# Side-chain replacements in a nanobody modelled against a Thermococcus PqqD family protein

The site on this Thermococcus PqqD family protein posed a mixed chemical problem. It spanned strands, loops and helices, with aromatic and aliphatic side chains lying beside charged groups and exposed backbone. A binder had to cover the nonpolar surface while still giving the polar groups partners. All structures and statements about binding here came from computation, not experiment.

Target sequence, possibly a single domain of the protein: MEESLLFSPFYKPKIKPLHIISYSDYALCYDYSTGRIFTVNKMGELVLKYSNGSLTIKEIANYVKKDIDEEIDIEIITKDILEFIKHLSKLGLLQNDKEACE

Starting nanobody (VHH): QVQLQESGGGLVQAGGSLRLSCTTSGLDSNKYATSWFRQAPGEEREFVGAIDWSTGRTDYADSVKGRFTISRDNAKNTFYLQMNSLKTEDTAVYYCAAVRIARSIYGTPYEYWGQGTQVTVSS

Co-folded model of the target and the binder:
């Protein structure tokens, strides 16, 4: 059920509020509600920034590709972002990833 | 296996100073971000500060800026929280934490926490 939603081309991920501390090569992220911490690279930080409930995963991938200074195939970026979004869902960091019934 | 142990907590009067230590084992500091958190009774765990060892860049919660400083001693595998101008509101259990720096889009969420050390600031 959640997996079907995350694979939809119309799904627009929205992260819950995080405290994000940006460094040169990565960011430290911490979830106020659980006190859990993790890190992301610069691409992951951009994905968090754009996961505001208004952009599809494809649209996020396009913005991320524009923001990084590398020649990376958009389909590779999109696949990596989808895997990251699935990971965020498993961590309980998405606001809009669950069906009401389970 | 990474392990962290806090020490240096205790009772101190307001306006005083205290230095907490976090002794690490199994930690390659170039591969981990390090930070301090605290938790007062009945409250959520609160971010205190963090340091990126590769750049020396620090970040601190607004409530402690100018009073607290994070540092480390590479030879002792220890990092520190120097707490100055202590206030009763600083009373909490203090935790050190380490988390793997991401090499890909995200790091595996293996975070390591110490057991905590009590700091009590009396008026």
């Amino acid at each position: 059920m959640e997996e079907s939603l995350l694979f939809s081309p119309f799904y627009k991920p929205k992260i819950k509020p995080l405290h994000i501390i940006s460094y040169s090569d990565y960011a430290l992220c911490y979830d106020y509600s659980t006190g859990r911490i993790f890190t992301v690279n610069k691409m992951g930080e951009l994905v968090l920034k754009y996961s505001n409930g208004s952009l599809t995963i494809k649209e996020i991938a396009n913005y991320v590709k524009k923001d990084i200074d590398e020649e990376i195939d958009i389909e590779i970026i999109t696949k990596d972002i989808l895997e990251f979004i699935k990971h965020l869902s498993k961590l309980g960091l998405l606001q809009n990833d669950k069906e009401a019934c389970e | 296996q990474v392990q962290l142990q806090e020490s240096g907590g205790g009772l101190v009067q307001a306006g005083g100073s205290l230095r907490l230590s976090c002794t690490t084992s199994g930690l390659d500091s170039n591969k981990y971000a390090t930070s301090w958190f605290r938790q007062a009774p009945g409250e959520e765990r609160e971010f205190v500060g963090a340091i990126d060892w590769s750049t020396g860049r620090t970040d601190y919660a607004d409530s402690v800026k100018g009073r607290f400083t994070i540092s480390r001693d590479n030879a002792k595998n220890t990092f520190y929280l120097q707490m100055n101008s202590l206030k009763t509101e600083d009373t909490a259990v203090y935790y050190c934490a380490a988390v793997r720096i991401a090499r890909s889009i995200y790091g595996t969420p293996y975070e390591y926490w110490g057991q905590g050390t009590q700091v009590t600031v009396s008026s």

Residues were numbered sequentially along each chain, not by an antibody scheme. A script chose the replacements, which were always in the nanobody. Each design was built on and compared with the template, meaning the best design up to that point.

## 1. R57T, V99W and A102Y

In CDR2, Arg57 hydrogen-bonded to the backbone of target Ser22 and lay against Tyr23. In CDR3, Val99 touched target Ile37 and Phe38, while Ala102 touched Thr39 and Val40 and bonded to Thr39 through its own backbone. Together the replacements were predicted to be very harmful. No reliable complex emerged. Aromatic rings at two compact CDR3 positions may have crowded the target strand, although no single replacement could be blamed.

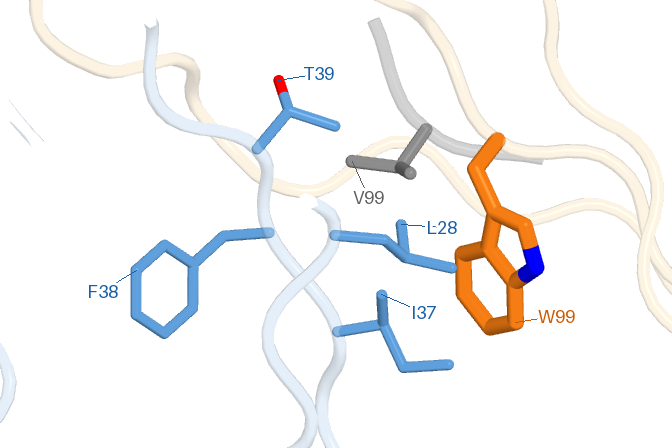
V99W near target Leu28, Ile37, Phe38 and Thr39, with the old side chain gray, the new one orange and target residues blue. Throughout, dashed lines are the polar contacts of just the one model drawn; some don't hold up in repeat predictions, and the text doesn't count them.

## 2. T55Y, I101S and Y106W

Thr55 in CDR2 grazed target Ser24. In CDR3, Ile101 rested on target Tyr26, and Tyr106 on Phe84 and His87. This design was much less likely to bind, by the model, and could not be placed with confidence. Lost nonpolar contact at 101 or added bulk at 55 and 106 could each have contributed.

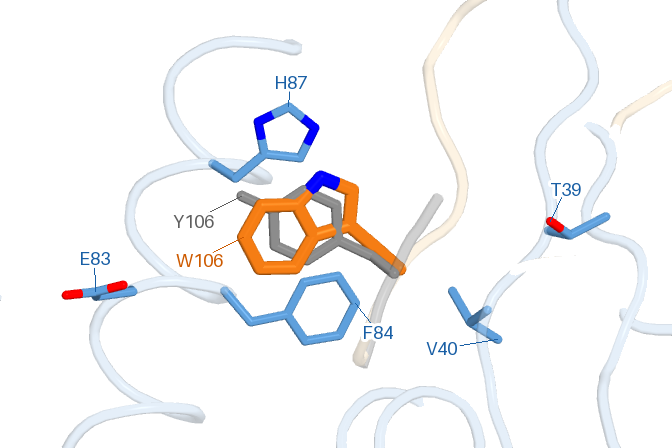
Y106W beside target Glu83, Phe84 and His87.

## 3. R57H

Arg57, which contacted target Ser22 and Tyr23, was now replaced alone. The change was predicted to be harmless. Histidine stayed against Tyr23 but gave up the bond to the Ser22 backbone, suggesting that this bond contributed little. With no gain, the template kept arginine.

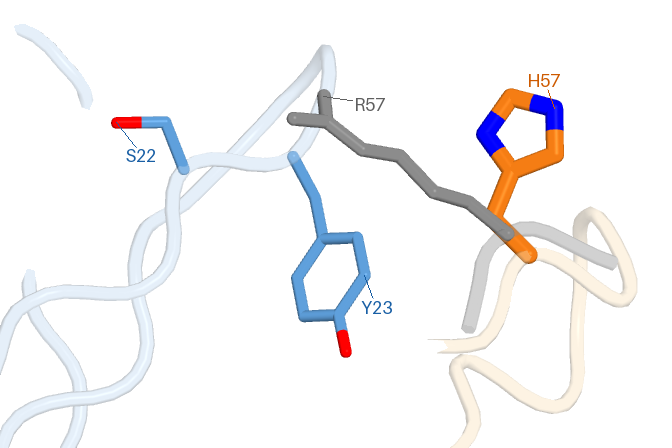
R57H beside target Ser22 and Tyr23.

## 4. D52K

Asp52 in CDR2 sat against Tyr23 and Tyr26 of a target loop. With lysine, predicted affinity decreased. The model found no dependable pose; a long, positively charged side chain may have fitted poorly where a short acid had been.

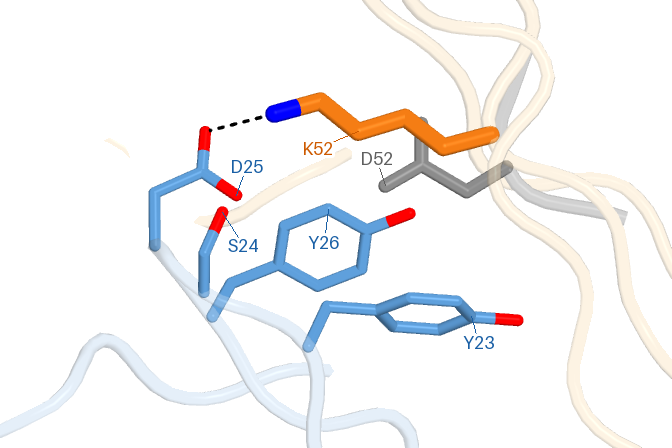
D52K at the target loop from Tyr23 to Tyr26.

## 5. D59S, I101V and S104G

Asp59 in CDR2 touched target Ile21, Ile101 touched Tyr26, and the backbone of Ser104 in CDR3 bonded to target Asn41. Shortening all three left predicted affinity about the same. Each contact survived, so the atoms removed were probably dispensable. The template was unchanged.

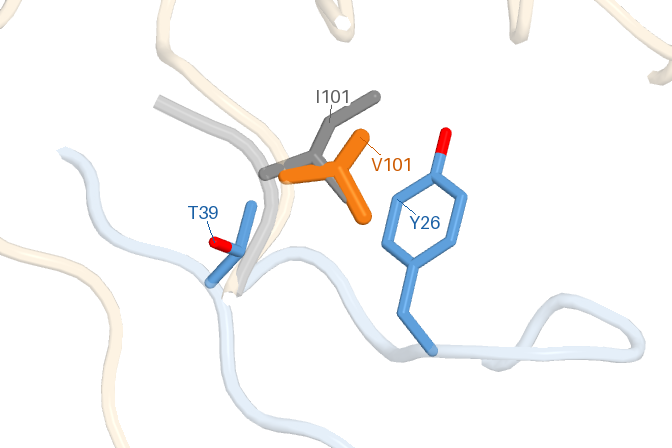
I101V beside target Tyr26 and Thr39.

## 6. Y106L

Tyr106 lay against Phe84 and His87 on a target helix. Leucine was expected to have little effect on affinity and was not retained. It kept both neighbors and also reached target Phe38, implying that this position did not need an aromatic ring.

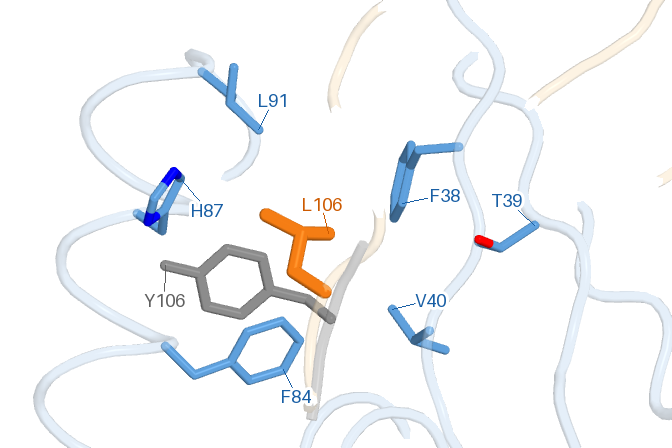
Y106L among target Phe38, Phe84, His87 and Leu91.

## 7. V99F

Val99 met Ile37 and Phe38 on the target strand. Phenylalanine was predicted to be harmful. No trustworthy pose was obtained. Because the replacement remained hydrophobic, its size or shape was the likelier problem.

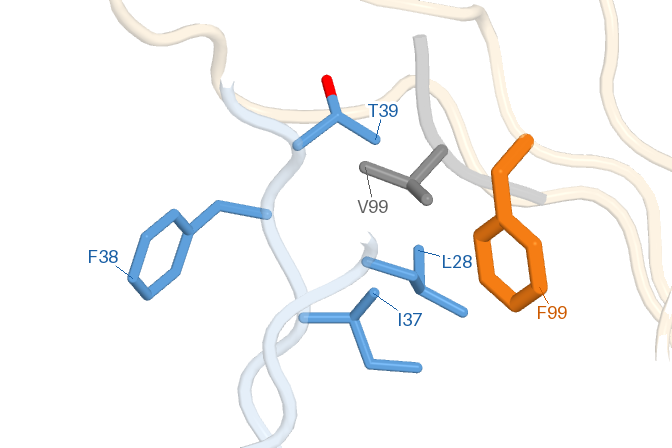
V99F near target Leu28, Ile37, Phe38 and Thr39.

## 8. D52Y, I105M and E111D

Asp52 touched target Tyr23 and Tyr26. In CDR3, Ile105 contacted target Met43, Gly44 and Phe84 and shared a backbone hydrogen bond with Asn41, while Glu111 touched target Arg36 and bonded to the Ile37 backbone. The combination was expected to reduce affinity. Its placement was uncertain, leaving no contacts to interpret. Tyrosine at 52 was the most drastic change, but its effect was not isolated.

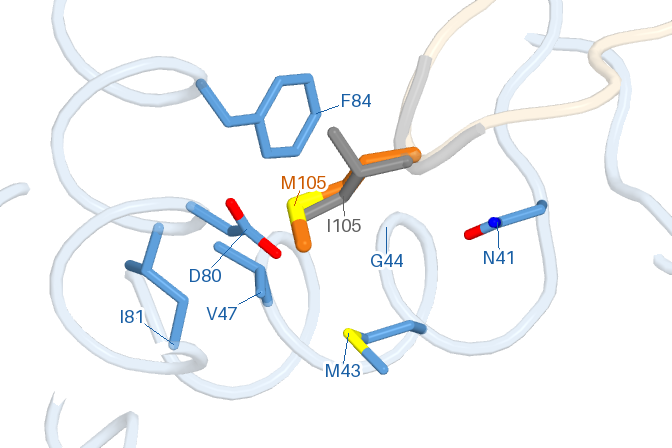
I105M near target Met43, Gly44, Val47, Ile81 and Phe84.

## 9. Y106N

Tyr106, the neighbor of target Phe84 and His87, was replaced with a small amide. Predicted affinity increased, and this design became the template. Asn106 hydrogen-bonded to the backbone of target Asp80 and Phe84 and lay against Glu83 and Phe84. Meanwhile, the backbone bonds from nanobody Ser104 and Ile105 to target Asn41 disappeared. Polar anchoring to the helix, which neither tyrosine nor leucine had provided, apparently outweighed that loss.

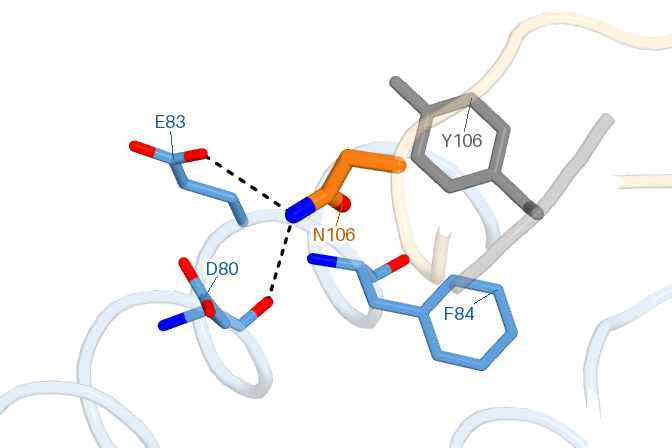
Y106N beside target Asp80, Glu83 and Phe84, with the old binder superimposed on the new pose.

## 10. D52N

In the new template, Asp52 touched target Tyr23 and Tyr26 and also hydrogen-bonded to Tyr26. Its amide counterpart made the nanobody less likely to bind, by the model. Asn52 only brushed Tyr26, and Asn106 lost its bond to target Asp80, although Ser104 regained target Asn41 and Ile105 reached Ile81. In this background, removing the charge seemed to loosen the CDR2 contact and shift the pose.

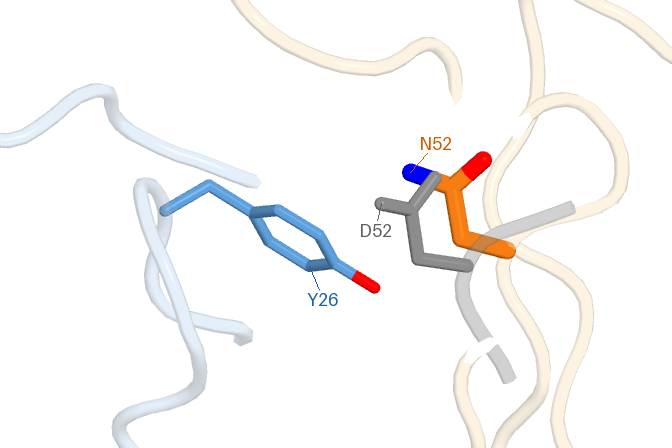
D52N near target Tyr26, with the old binder superimposed on the new pose.

## 11. T55S, I105M and P109H

Thr55 made only glancing contact with target Ser24. Ile105 lay against target Met43, Gly44, Asp80 and Phe84, and Pro109 in CDR3 against Phe38. The set was predicted to be helpful, and all three replacements entered the template. Met105 kept the neighbors of isoleucine and added target Ile81, whereas Ser55 had no persistent contact and His109 just skimmed Phe38 and Thr39. Flexible methionine may have filled the space between the helices better, but it was not tested alone.

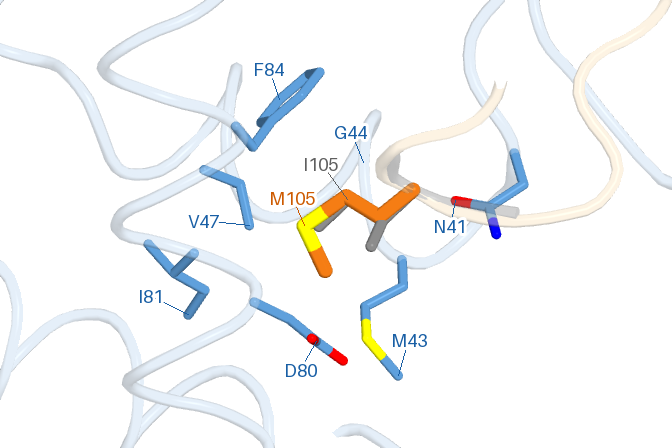
I105M among target Met43, Gly44, Asp80, Ile81 and Phe84.

## 12. D52L

Asp52 still touched both target Tyr23 and Tyr26 and bonded to the latter. With leucine, predicted affinity decreased sharply. Leu52 touched Tyr26 without a hydrogen bond and left Tyr23, while Ala102 lost contact with target Asn41. Despite its aromatic neighbors, position 52 appeared to need a polar group.

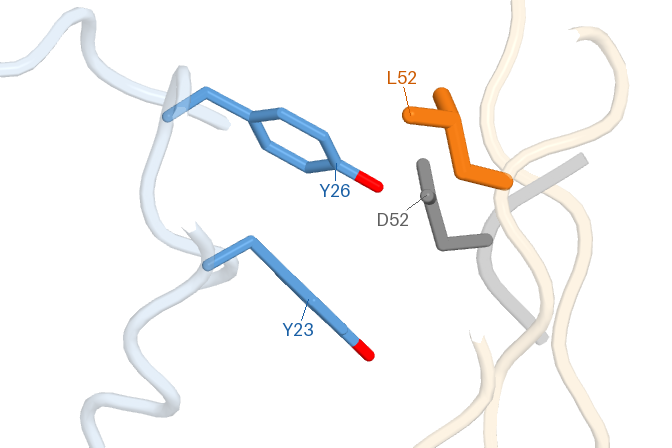
D52L beside target Tyr23 and Tyr26.

## 13. K31D, D52N and E111D

Lys31 in CDR1 had no lasting target contact. Asp52 engaged target Tyr23 and Tyr26, and Glu111 touched target Ile37 and bonded to its backbone. The replacements were expected to enhance affinity and were carried forward together. Asp111 kept the Ile37 interactions and formed a salt bridge with target Arg36. Asn52 lay against Tyr23 and hydrogen-bonded to target Asp25, while Asp31 made no steady contact.

The salt bridge was a plausible source of the gain, as was the amide donating a hydrogen bond to Asp25, but neither was isolated. D52N alone had been predicted to be harmful in design 10, so its value either depended on context or was masked here by the other replacements.

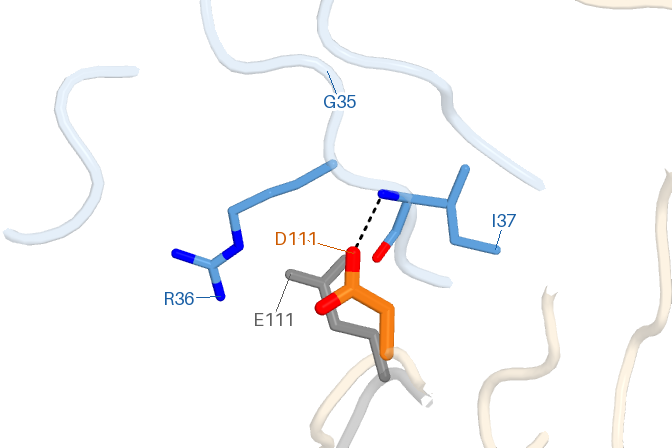
E111D beside target Gly35, Arg36 and Ile37.

## 14. V99Y

Val99 remained against target Ile37 and Phe38. Tyrosine was expected to reduce affinity greatly. It touched Leu28, Ile37 and Thr39 but left Phe38, and the wider interface rearranged. Nanobody Asp59, Gly107 and His109 gained contacts with target Tyr23, His87 and Arg36, respectively, while Ala33, Arg45 and Asn52 lost theirs with Tyr26, Tyr30 and Tyr23. As suspected for phenylalanine and tryptophan, the ring was probably too large for the space.

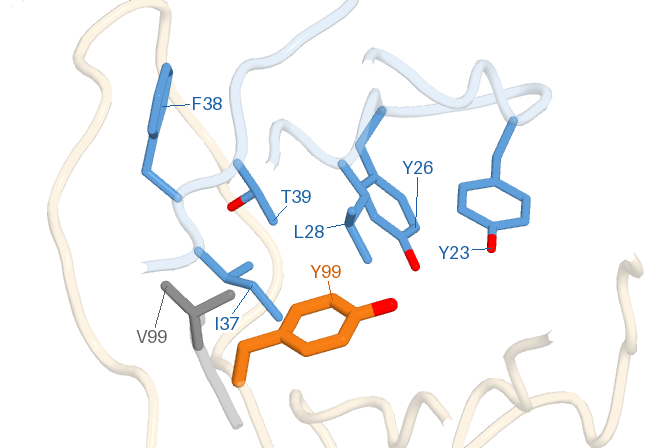
V99Y near target Tyr26, Leu28, Ile37, Phe38 and Thr39.

## 15. A102W, S104A and M105I

Ala102 lay along target Thr39, Val40 and Asn41, with its backbone bonded to Thr39. Ser104 scarcely met Asn41, and Met105 contacted target Met43, Gly44, Asp80, Ile81 and Phe84. By the model, this design was far less likely to bind. It had no well-defined pose. Since earlier templates had accommodated Ile105, and Ser104 made little contact, tryptophan at 102 was the leading suspect, though unproven.

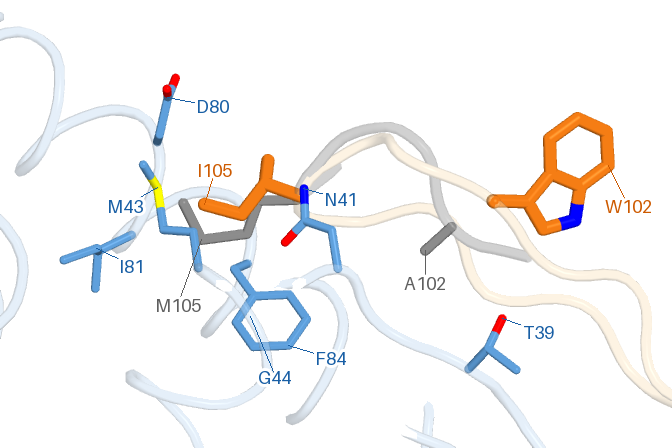
M105I and A102W near target Thr39, Asn41, Met43, Ile81 and Phe84.

## 16. N52L

Asn52 touched target Tyr23 and bonded to Asp25. Leucine was predicted to be strongly harmful. It contacted only Tyr26, while Ala33 lost that same target residue and Asn106 lost its bond to target Asp80. As in design 12, a side chain of similar size that could not hydrogen-bond seemed to unsettle contacts well beyond CDR2.

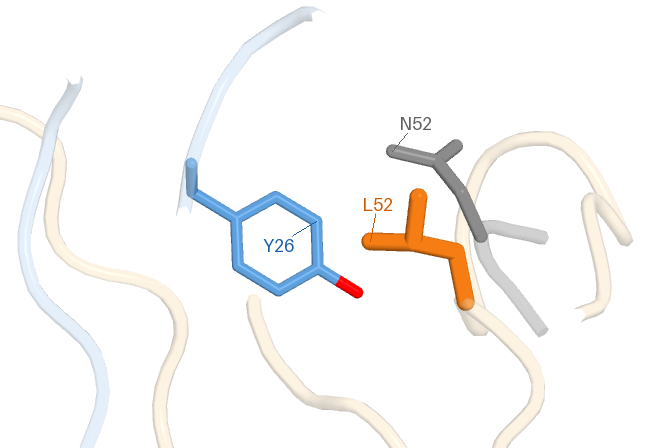
N52L near target Tyr26, with the old binder superimposed on the new pose.

## 17. R57V

Arg57 still bonded to the backbone of target Ser22 and rested on Tyr23. Valine was predicted to be harmless but brought no advantage, so arginine stayed. Like histidine, it kept only the Tyr23 contact, again suggesting that the hydrogen bond and positive charge were optional.

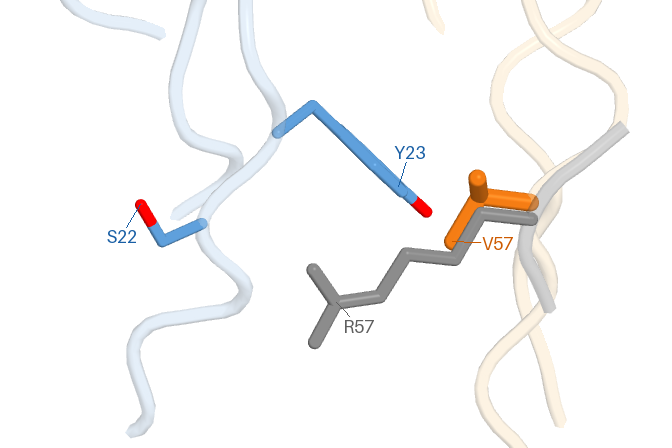
R57V beside target Ser22 and Tyr23.

## The best design and what the target favored

Design 13 was the best overall. It carried K31D, D52N, T55S, I105M, Y106N, P109H and E111D, had a confidently modelled interface, and was predicted to be far more likely to bind than the starting nanobody.

Its sequence: QVQLQESGGGLVQAGGSLRLSCTTSGLDSNDYATSWFRQAPGEEREFVGAINWSSGRTDYADSVKGRFTISRDNAKNTFYLQMNSLKTEDTAVYYCAAVRIARSMNGTHYDYWGQGTQVTVSS

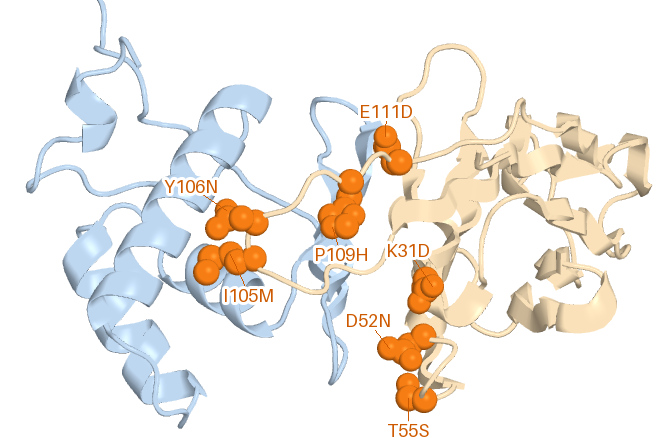
The final complex, with the target pale blue, the nanobody pale orange and side chains that differ from the start as orange spheres.

The predictions favored a CDR3 lying close along the target strand from Arg36 to Val40. Val99 covered Ile37 and Phe38, and the backbones of Arg100 and Ala102 bonded to Thr39. Nanobody framework residues Phe37, Arg45, Phe47 and Trp113 extended the interface over target Ile21, Tyr30, Gly35 and Ile37, but were never varied.

At the target helices, the model preferred asparagine at nanobody position 106, bonding to the backbone of Asp80 and Phe84; this was the only gain traced to a single replacement. Flexible, nonpolar methionine at 105 and a short acid at 111, paired with target Arg36, were supported only in combinations. Position 52 favored a short hydrogen-bonding side chain facing the target loop from Tyr23 to Tyr26, with aspartate or asparagine depending on context. Position 57 was permissive, and 59, 101 and 104 tolerated being shortened together.

The predictions argued against aromatic residues at 99, against leucine or lysine at 52 and, less certainly, against bulk at 102. Overall, they favored compact side chains along the strand, nonpolar packing between the helices, and short polar groups placed where the target offered a partner.